# Tuning an antibody against a Thermocrinis DUF86 protein

The target is a DUF86 domain-containing protein from Thermocrinis: MSKKRKDWRLYLLDMLECIKRIENYVEGLSYEQFLMDDKTKDAVVRNIEIIGEAARNIPKEIQTRYSHIPWAEIISTRHVIAHDYFDLDYEIIWSIIVQDIPVLKRELELILKEINNQPSFDL

The starting antibody Fv, with heavy chain (HC) and light chain (LC) each numbered sequentially: VH: EVKLVESGPELKKPGETVKISCKASGFTLTKFAINWVKQAPGKGLKWMGWITTRWSFRTYADDFKGRFAFSLETSASTAYLQINNLKNEDTATYFCARDERGLFSLYYWGQGTTLTVSS VL: DIVMTQAPATLSVTPGDRVSLSCRASQSIGTNLYWYQQKSHESPRLLLKYASTLESGIPSRFSGSGSGSDFTLTINSVEPEDVGMYYCQNFHDLQMTFGGGTKLEIK

Co-folded model of the target and the binder:
Amino acid sequence: MSKKRKDWRLYLLDMLECIKRIENYVEGLSYEQFLMDDKTKDAVVRNIEIIGEAARNIPKEIQTRYSHIPWAEIISTRHVIAHDYFDLDYEIIWSIIVQDIPVLKRELELILKEINNQPSFDL
Amino acid sequence: EVKLVESGPELKKPGETVKISCKASGFTLTKFAINWVKQAPGKGLKWMGWITTRWSFRTYADDFKGRFAFSLETSASTAYLQINNLKNEDTATYFCARDERGLFSLYYWGQGTTLTVSS
Amino acid sequence: DIVMTQAPATLSVTPGDRVSLSCRASQSIGTNLYWYQQKSHESPRLLLKYASTLESGIPSRFSGSGSGSDFTLTINSVEPEDVGMYYCQNFHDLQMTFGGGTKLEIK
């Protein structure tokens, strides 16, 4: 059990923690309420960026094993949600929150369940 | 103006494959989820699933896991529904529809593609 | 997972009647319910969102009510152009579900 194997598992947990934070921040909000809440918008964007950074640290071998997860799109999210460097597209951010995030959460939980049931997982 | 234009009617035999297109205009395809809805002759609407926005996750309703595949061609602003190993029960009209800003409502619909599968 | 039950299956009315169409969810969905009209040989048309919010361009004779698991679409004074199928739809746990539909027809 090397440090490298524990390191990528920690990145999966980081992604799930960020998802849980996003879910908590937007709980009960409409899109219009989200748009008017600058603190929540900033907090969500920060956590989406951390998800992308954590995903970048997942080994290519793991990404290939779970290739139904769109790793490249997740990793590049910062470049996609910005209309330019200073102008974020909150319509696409909201769509990520309500449509993409729930699917990612489910997929990451399935990975963790598989890992816990197969202790011979080595990378 | 926002439009979804689907490919024309299809006549197929069991075991064949069909690929239905849904061409988007008036909006950026990857900013909105594209939903697919089946309507068998004389029957109600049945949600097949969606392809999500930026990350393009594919979610299929339970009855549509396996033979059905959603895809996007962003350079052509087109979404696709592919149905493999066609069965007589696949005879239906297939709609694409746009989800509005993740509000889980379908305001813009394609005109529908009629698929007939018969031996 | 959620079953949407619409009643009645067919509703035959006279123009000018006030009518109500029922939609019941098998578990609570709050107000996450949408209503659609589908005329013969047409695509569905969104009428109401969030159970009661009238979509832009939809006549004011249409209204919706309910929360939790019991929902109603009301047409205050039916017009001949309202003939068609009416579907309710929810979104829950990454799934959309349509009801079986109510056929509205003129006597």

Every structure and binding outcome here is computed, and none has been measured.

1. In the HC K31→Y mutant, the binder's predicted hold on the target is about the same. In CDR-H1, the lysine forms a salt bridge with target D89 and rests against I92. Tyrosine keeps the I92 contact, hydrogen-bonds to D89 and also leans on E91. The extra packing may make up for the lost charge pair. The starting design remains the running best.

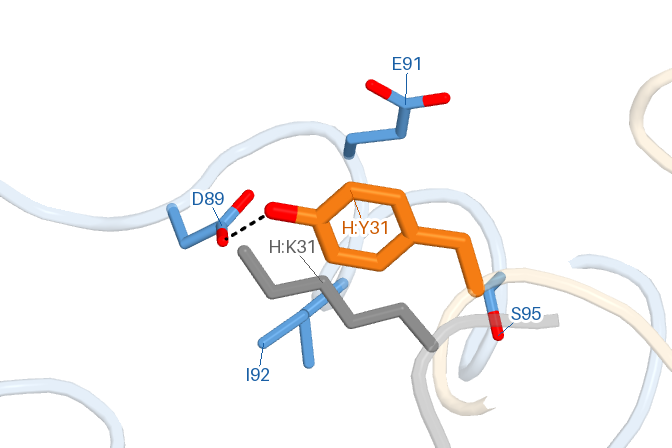
HC K31→Y, with the old side chain in gray, the new one in orange and target D89, E91, I92 and S95 in blue. Here and below, any dashes link polar atoms that lie close in one sampled model; the description keeps to bonds found in a majority of the models.

2. The model suggests that HC T53→I together with HC F57→N leaves affinity far lower than before. Both positions lie in CDR-H2. HC T53 touches target S95 and hydrogen-bonds to D100, while the ring of HC F57 covers a mostly hydrophobic patch formed by target I69, P70, D100, V103 and L104. The mutant cannot be placed reliably on the target, so its contacts are unknown. Losing either a hydrogen bond or a broad nonpolar contact could be costly, and this pair does not separate the two. Neither replacement is kept.

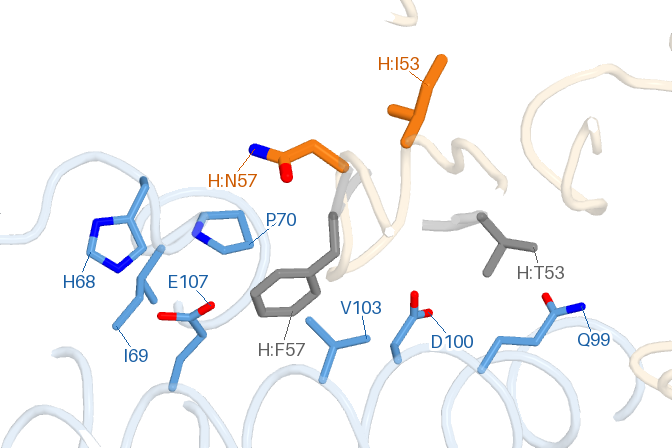
HC T53→I and F57→N near target I69, P70, Q99, D100 and V103.

3. Per the model, binding after HC R54→V moves sharply upward relative to the running best. This CDR-H2 arginine lies against target V80, I92 and I96, three hydrophobic helix residues, with no salt bridge to offset its charge. Valine no longer reaches V80 but still sits on both isoleucines. The likely benefit is that a compact, nonpolar side chain covers this spot without pulling a charged group away from water. This mutant becomes the running best.

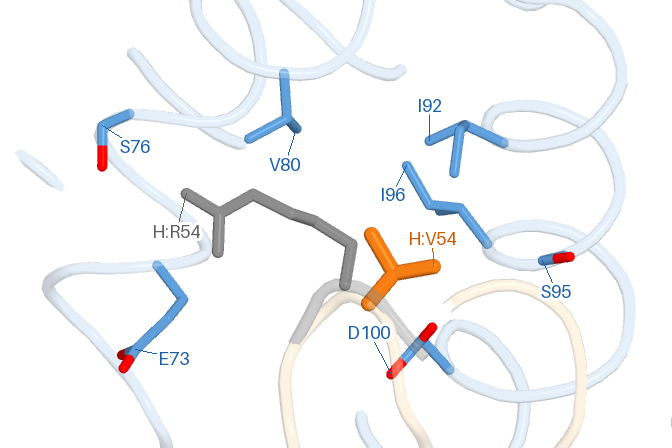
HC R54→V beside target V80, I92, S95 and I96.

4. Computed affinity after HC T30→N and LC D93→N stands above that of the running best. HC T30, in CDR-H1, has no lasting contact with the target, and asparagine there only grazes target I92 and S95. LC D93, in CDR-L3, forms a salt bridge with target R106 in the starting design, but in the running best it merely brushes that arginine, as does its replacement. Such faint contacts do not explain the gain, and neither replacement can claim it alone. Both are carried forward.

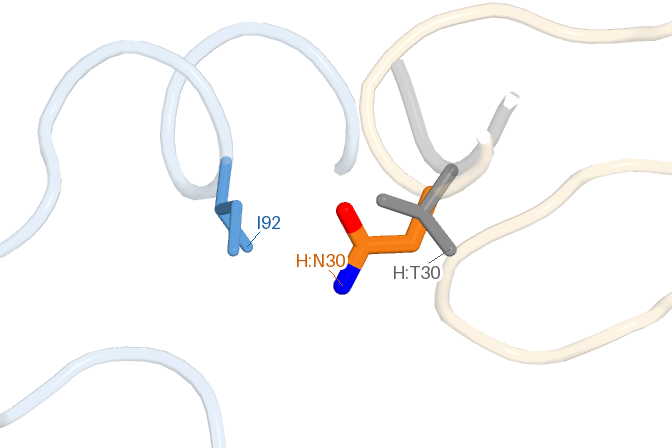
HC T30→N next to target I92.

5. In the HC W55→I mutant, the binder's modelled hold on the target is weaker. This CDR-H2 tryptophan nestles among target E73, I74, I96, D100, I101 and L104, hydrogen-bonds to T77 and makes a backbone hydrogen bond to D100. Isoleucine touches P70, I74, T77 and D100, but loses both bonds and the contacts with E73, I96, I101 and L104. It has suitable nonpolar character, yet seems too small to fill the pocket. Tryptophan stays.

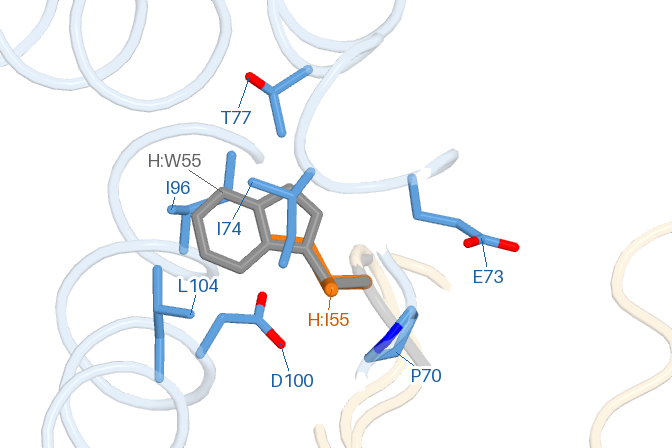
HC W55→I among target P70, E73, I74, T77, I96, D100 and L104.

6. The model suggests that HC S56→H leaves affinity roughly where it was. Although it sits between HC W55 and F57 in CDR-H2, the serine only skims target P70 and D100. Histidine makes similarly light contact with E73 and D100. There appears to be room for a larger side chain here, but the ring finds little to hold. The running best keeps its serine.

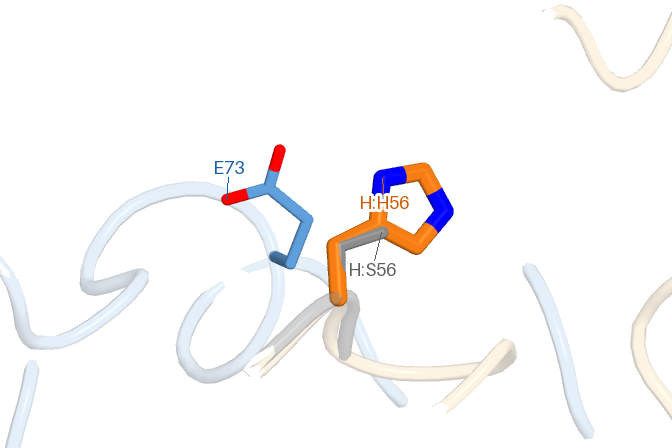
HC S56→H near target E73.

7. Per the model, binding after HC T52→I moves steeply downward. This CDR-H2 threonine sits against target Q99 and D100 and hydrogen-bonds to D100. Isoleucine still touches both but has no hydroxyl to make the bond, and HC W50 loses its contact with Q99 as well. Putting a larger, purely nonpolar group beside the aspartate probably deprives that charge of a partner and disturbs the local fit. The replacement is dropped.

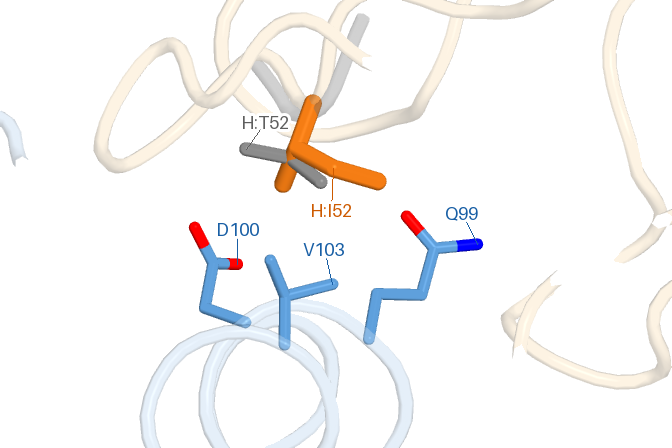
HC T52→I facing target Q99, D100 and V103.

8. Predicted affinity after HC W55→N stands far below that of the running best. The model finds no dependable binding arrangement, so there are no new contacts to compare with the tryptophan's pocket around target I74, I96, I101 and L104. Asparagine is both small and polar, and it fares worse than isoleucine did. Together the two mutants suggest that this position needs hydrophobic surface and plenty of it. Tryptophan is retained.

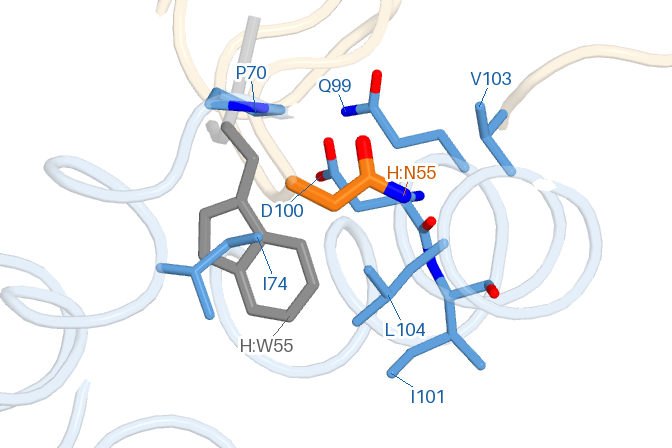
HC W55→N laid onto the earlier design's pose, with target P70, I74, D100, I101 and L104 around it.

9. In the HC T53→I mutant, the binder's predicted hold on the target is essentially unchanged. In the running best, this threonine hydrogen-bonds to target Q99 through both side chain and backbone. Isoleucine has no steady contact, but HC F32 in CDR-H1 settles against target E91, W94 and S95, which may compensate. This tolerance points toward HC F57→N as the more damaging part of mutant 2, although that pair was made on an earlier design. Threonine stays.

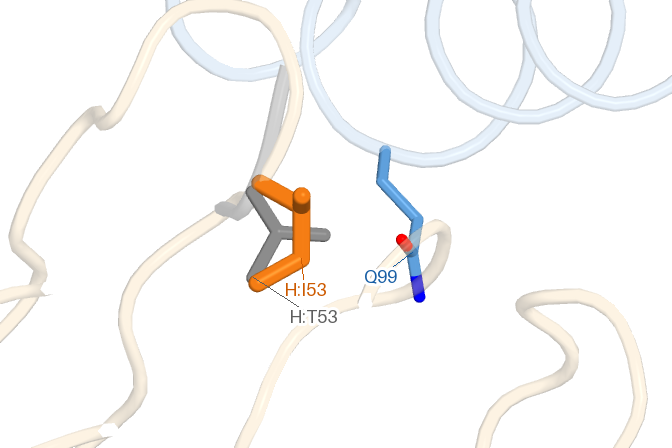
HC T53→I beside target Q99.

10. The model suggests that HC K31→S with HC T59→S leaves affinity about where it was. HC K31 now forms salt bridges with target D89 and E91, lies against E91 and I92, and has a backbone hydrogen bond to S95. Serine keeps that bond and the E91 packing, while neighboring HC N30 moves onto I92. At HC 59 in CDR-H2, threonine grazes target V103, and serine grazes V103 and R106. As in mutant 1, the lysine's salt bridges look dispensable, perhaps because water competes for them. Neither replacement is adopted.

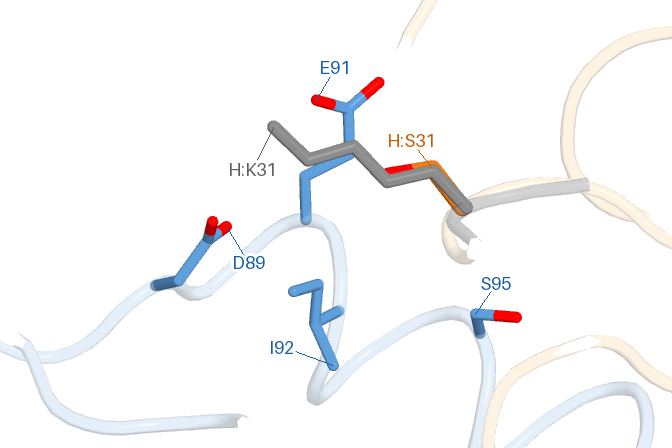
HC K31→S near target D89, E91, I92 and S95.

11. Per the model, binding after HC N30→T and HC V54→D falls far below the running best. The first replacement restores the original threonine at a position that only brushes target I92 and S95. The second puts a negative charge where valine covers target I92 and I96. No trustworthy complex emerges. Chemistry makes the aspartate the likelier cause, but this pair alone cannot establish that. Both are discarded.

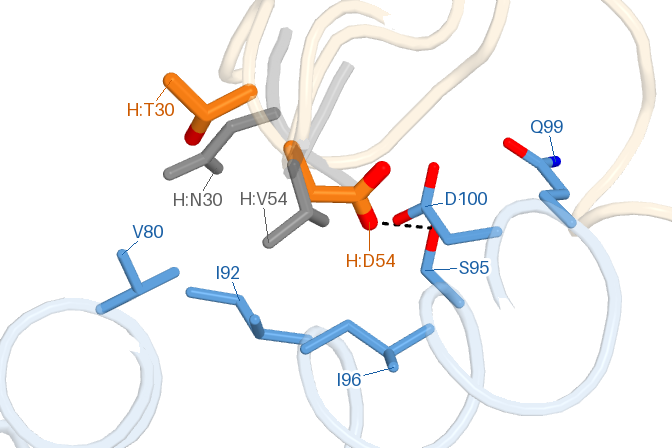
HC N30→T and V54→D with target V80, I92, S95, I96 and D100.

12. Modelled affinity after HC T53→N and HC R101→V stands far below that of the running best. Asparagine at HC 53 loses the threonine's hydrogen bonds to target Q99. In CDR-H3, HC R101 rests on target Y31 and forms a salt bridge with E91; valine touches Y31 and W94 but cannot pair with the acid. Elsewhere, HC D99 gains a hydrogen bond to target Q99, while HC K31 loses its packing on E91 and HC W55 its backbone bond to D100. Mutant 9 tolerated losing the HC T53 bonds, so suspicion falls on removing the arginine, though asparagine may bring its own cost. Neither replacement is kept.

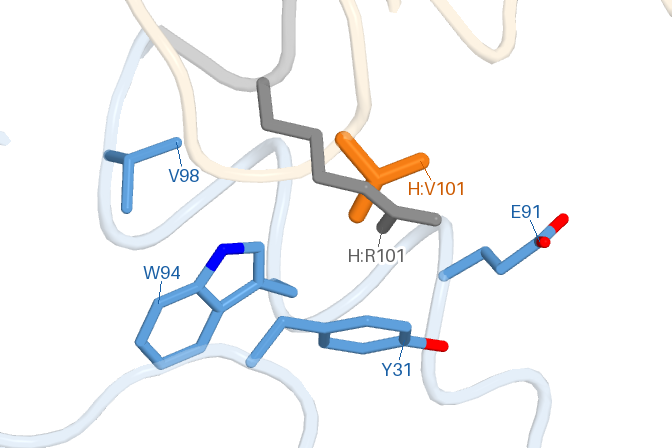
HC R101→V near target Y31, E91, W94 and V98.

13. In the HC T52→Q mutant, the binder's computed hold on the target is much weaker. Glutamine hydrogen-bonds to the backbone of target Q99, giving up the threonine's bond to D100 and its packing on both residues. The surrounding loop rearranges its contacts: HC T53 picks up target S95 and a bond to D100, and HC V54 reaches V80, but HC W50 loses Q99 and HC W55 loses its backbone bond to D100. With mutant 7, this suggests that polarity alone is insufficient and that the site favors a short side chain with a well-placed hydroxyl. Threonine remains.

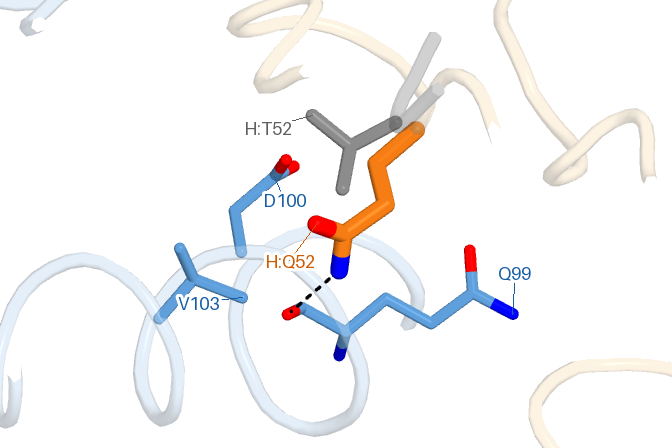
HC T52→Q facing target Q99, D100 and V103.

14. The model suggests that HC V54→D leaves affinity far lower than before. Aspartate still touches target I92 and I96 and adds a hydrogen bond to S95, but its charge now lies against a hydrophobic patch and close to the like charge of target D100. HC W55 loses its backbone bond to D100, while HC D99 gains a bond to target Q99. Charge burial and repulsion plausibly outweigh the new bonds, and this replacement would be enough to account for the predicted loss in mutant 11. Valine stays.

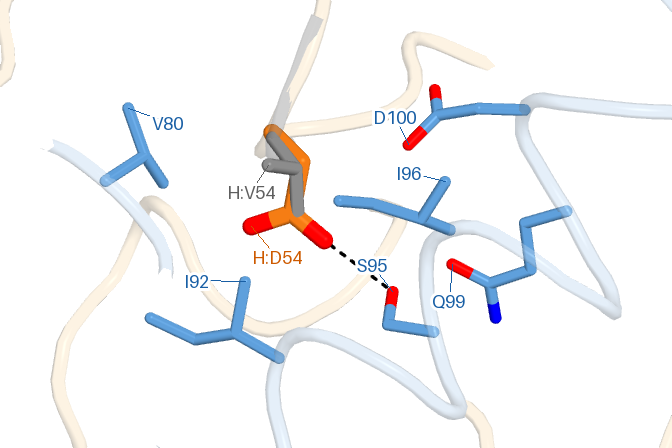
HC V54→D beside target I92, S95, I96 and D100.

15. Per the model, binding after HC V54→H moves a long way downward. Histidine touches target I92 and I96 just as valine does. Nearby, HC T52 loses its packing on target Q99, HC T53 gains contact with S95 and a bond to D100, and HC D99 bonds to Q99. These exchanges do not obviously explain so large a drop. Still, arginine, aspartate and histidine all trail valine, which suggests that this spot prefers something small and nonpolar. The running best is unchanged.

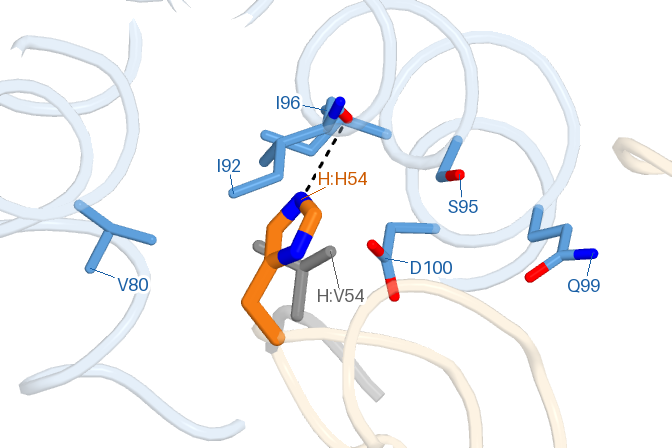
HC V54→H beside target V80, I92, I96 and Q99.

16. Predicted affinity after HC S56→G stands above that of the running best. Serine and glycine both make only glancing contact with target P70 and D100, so the contacts do not account for the gain. Glycine can adopt backbone angles that are unfavorable for serine and histidine alike, and it may let CDR-H2 turn more easily between HC W55 and F57. This mutant becomes the running best.

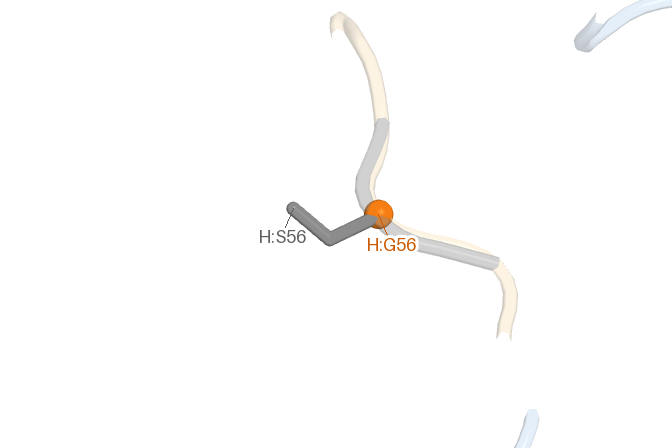
HC S56→G, with no target residue close enough to be drawn.

17. In the mutant combining HC F32→Y and HC I51→F, the binder's predicted hold on the target is weaker. HC F32, in CDR-H1, lightly touches target E91, S95 and Q99, and tyrosine there makes a hydrogen bond to E91. HC I51, in CDR-H2, just reaches target Q99, while phenylalanine has no stable contact. HC A33 and T52 both lose their packing on Q99, and HC T53 loses its backbone bond to it. The added bulk may shift the loops away from that glutamine, though the effect cannot be assigned to either replacement. Both are dropped.

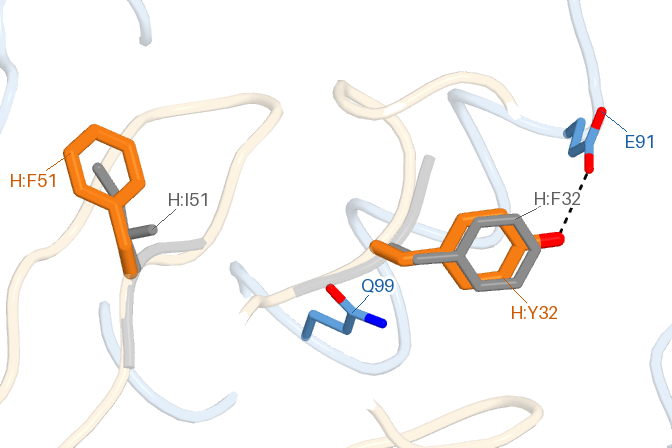
HC F32→Y and I51→F near target E91 and Q99.

The best design overall is mutant 16, which carries HC T30→N, R54→V and S56→G along with LC D93→N. The model is confident about its interface and predicts much stronger binding than for the starting design.

Its sequence is: VH: EVKLVESGPELKKPGETVKISCKASGFTLNKFAINWVKQAPGKGLKWMGWITTVWGFRTYADDFKGRFAFSLETSASTAYLQINNLKNEDTATYFCARDERGLFSLYYWGQGTTLTVSS VL: DIVMTQAPATLSVTPGDRVSLSCRASQSIGTNLYWYQQKSHESPRLLLKYASTLESGIPSRFSGSGSGSDFTLTINSVEPEDVGMYYCQNFHNLQMTFGGGTKLEIK

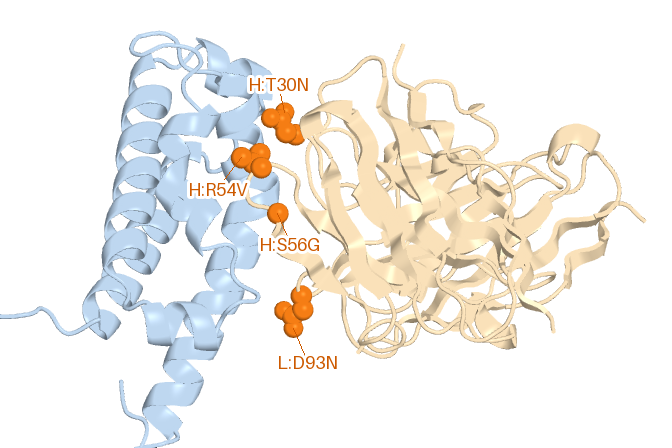
The whole final complex, with the target in pale blue, the binder in pale orange and side chains that differ from the start as orange spheres.

The predictions favor a binder that grips this target mainly through CDR-H2. They call for a large aromatic side chain, tryptophan, at HC 55 to fill the pocket around target I74, I96, I101 and L104, and a compact hydrophobic valine at HC 54 over I92 and I96. At HC 52 they favor threonine, with its hydroxyl bonded to target D100, and at HC 56 glycine. Phenylalanine at HC 57, covering target I69, P70, V103 and L104, and arginine at HC 101, paired with target E91, also look worth keeping, although each was replaced only as part of a pair.

Around that core, HC A33, T53 and L103 contact target Q99, and LC L94 rests on target P102, V103 and R106. Asparagines at HC 30 and LC 93 are favored together, while HC 31 accepts several kinds of side chain. The predictions argue against charged or bulky polar groups at HC 54, smaller side chains at HC 55, larger ones at HC 52, and changes that loosen the loops' hold on target Q99 and D100 without adding packing elsewhere.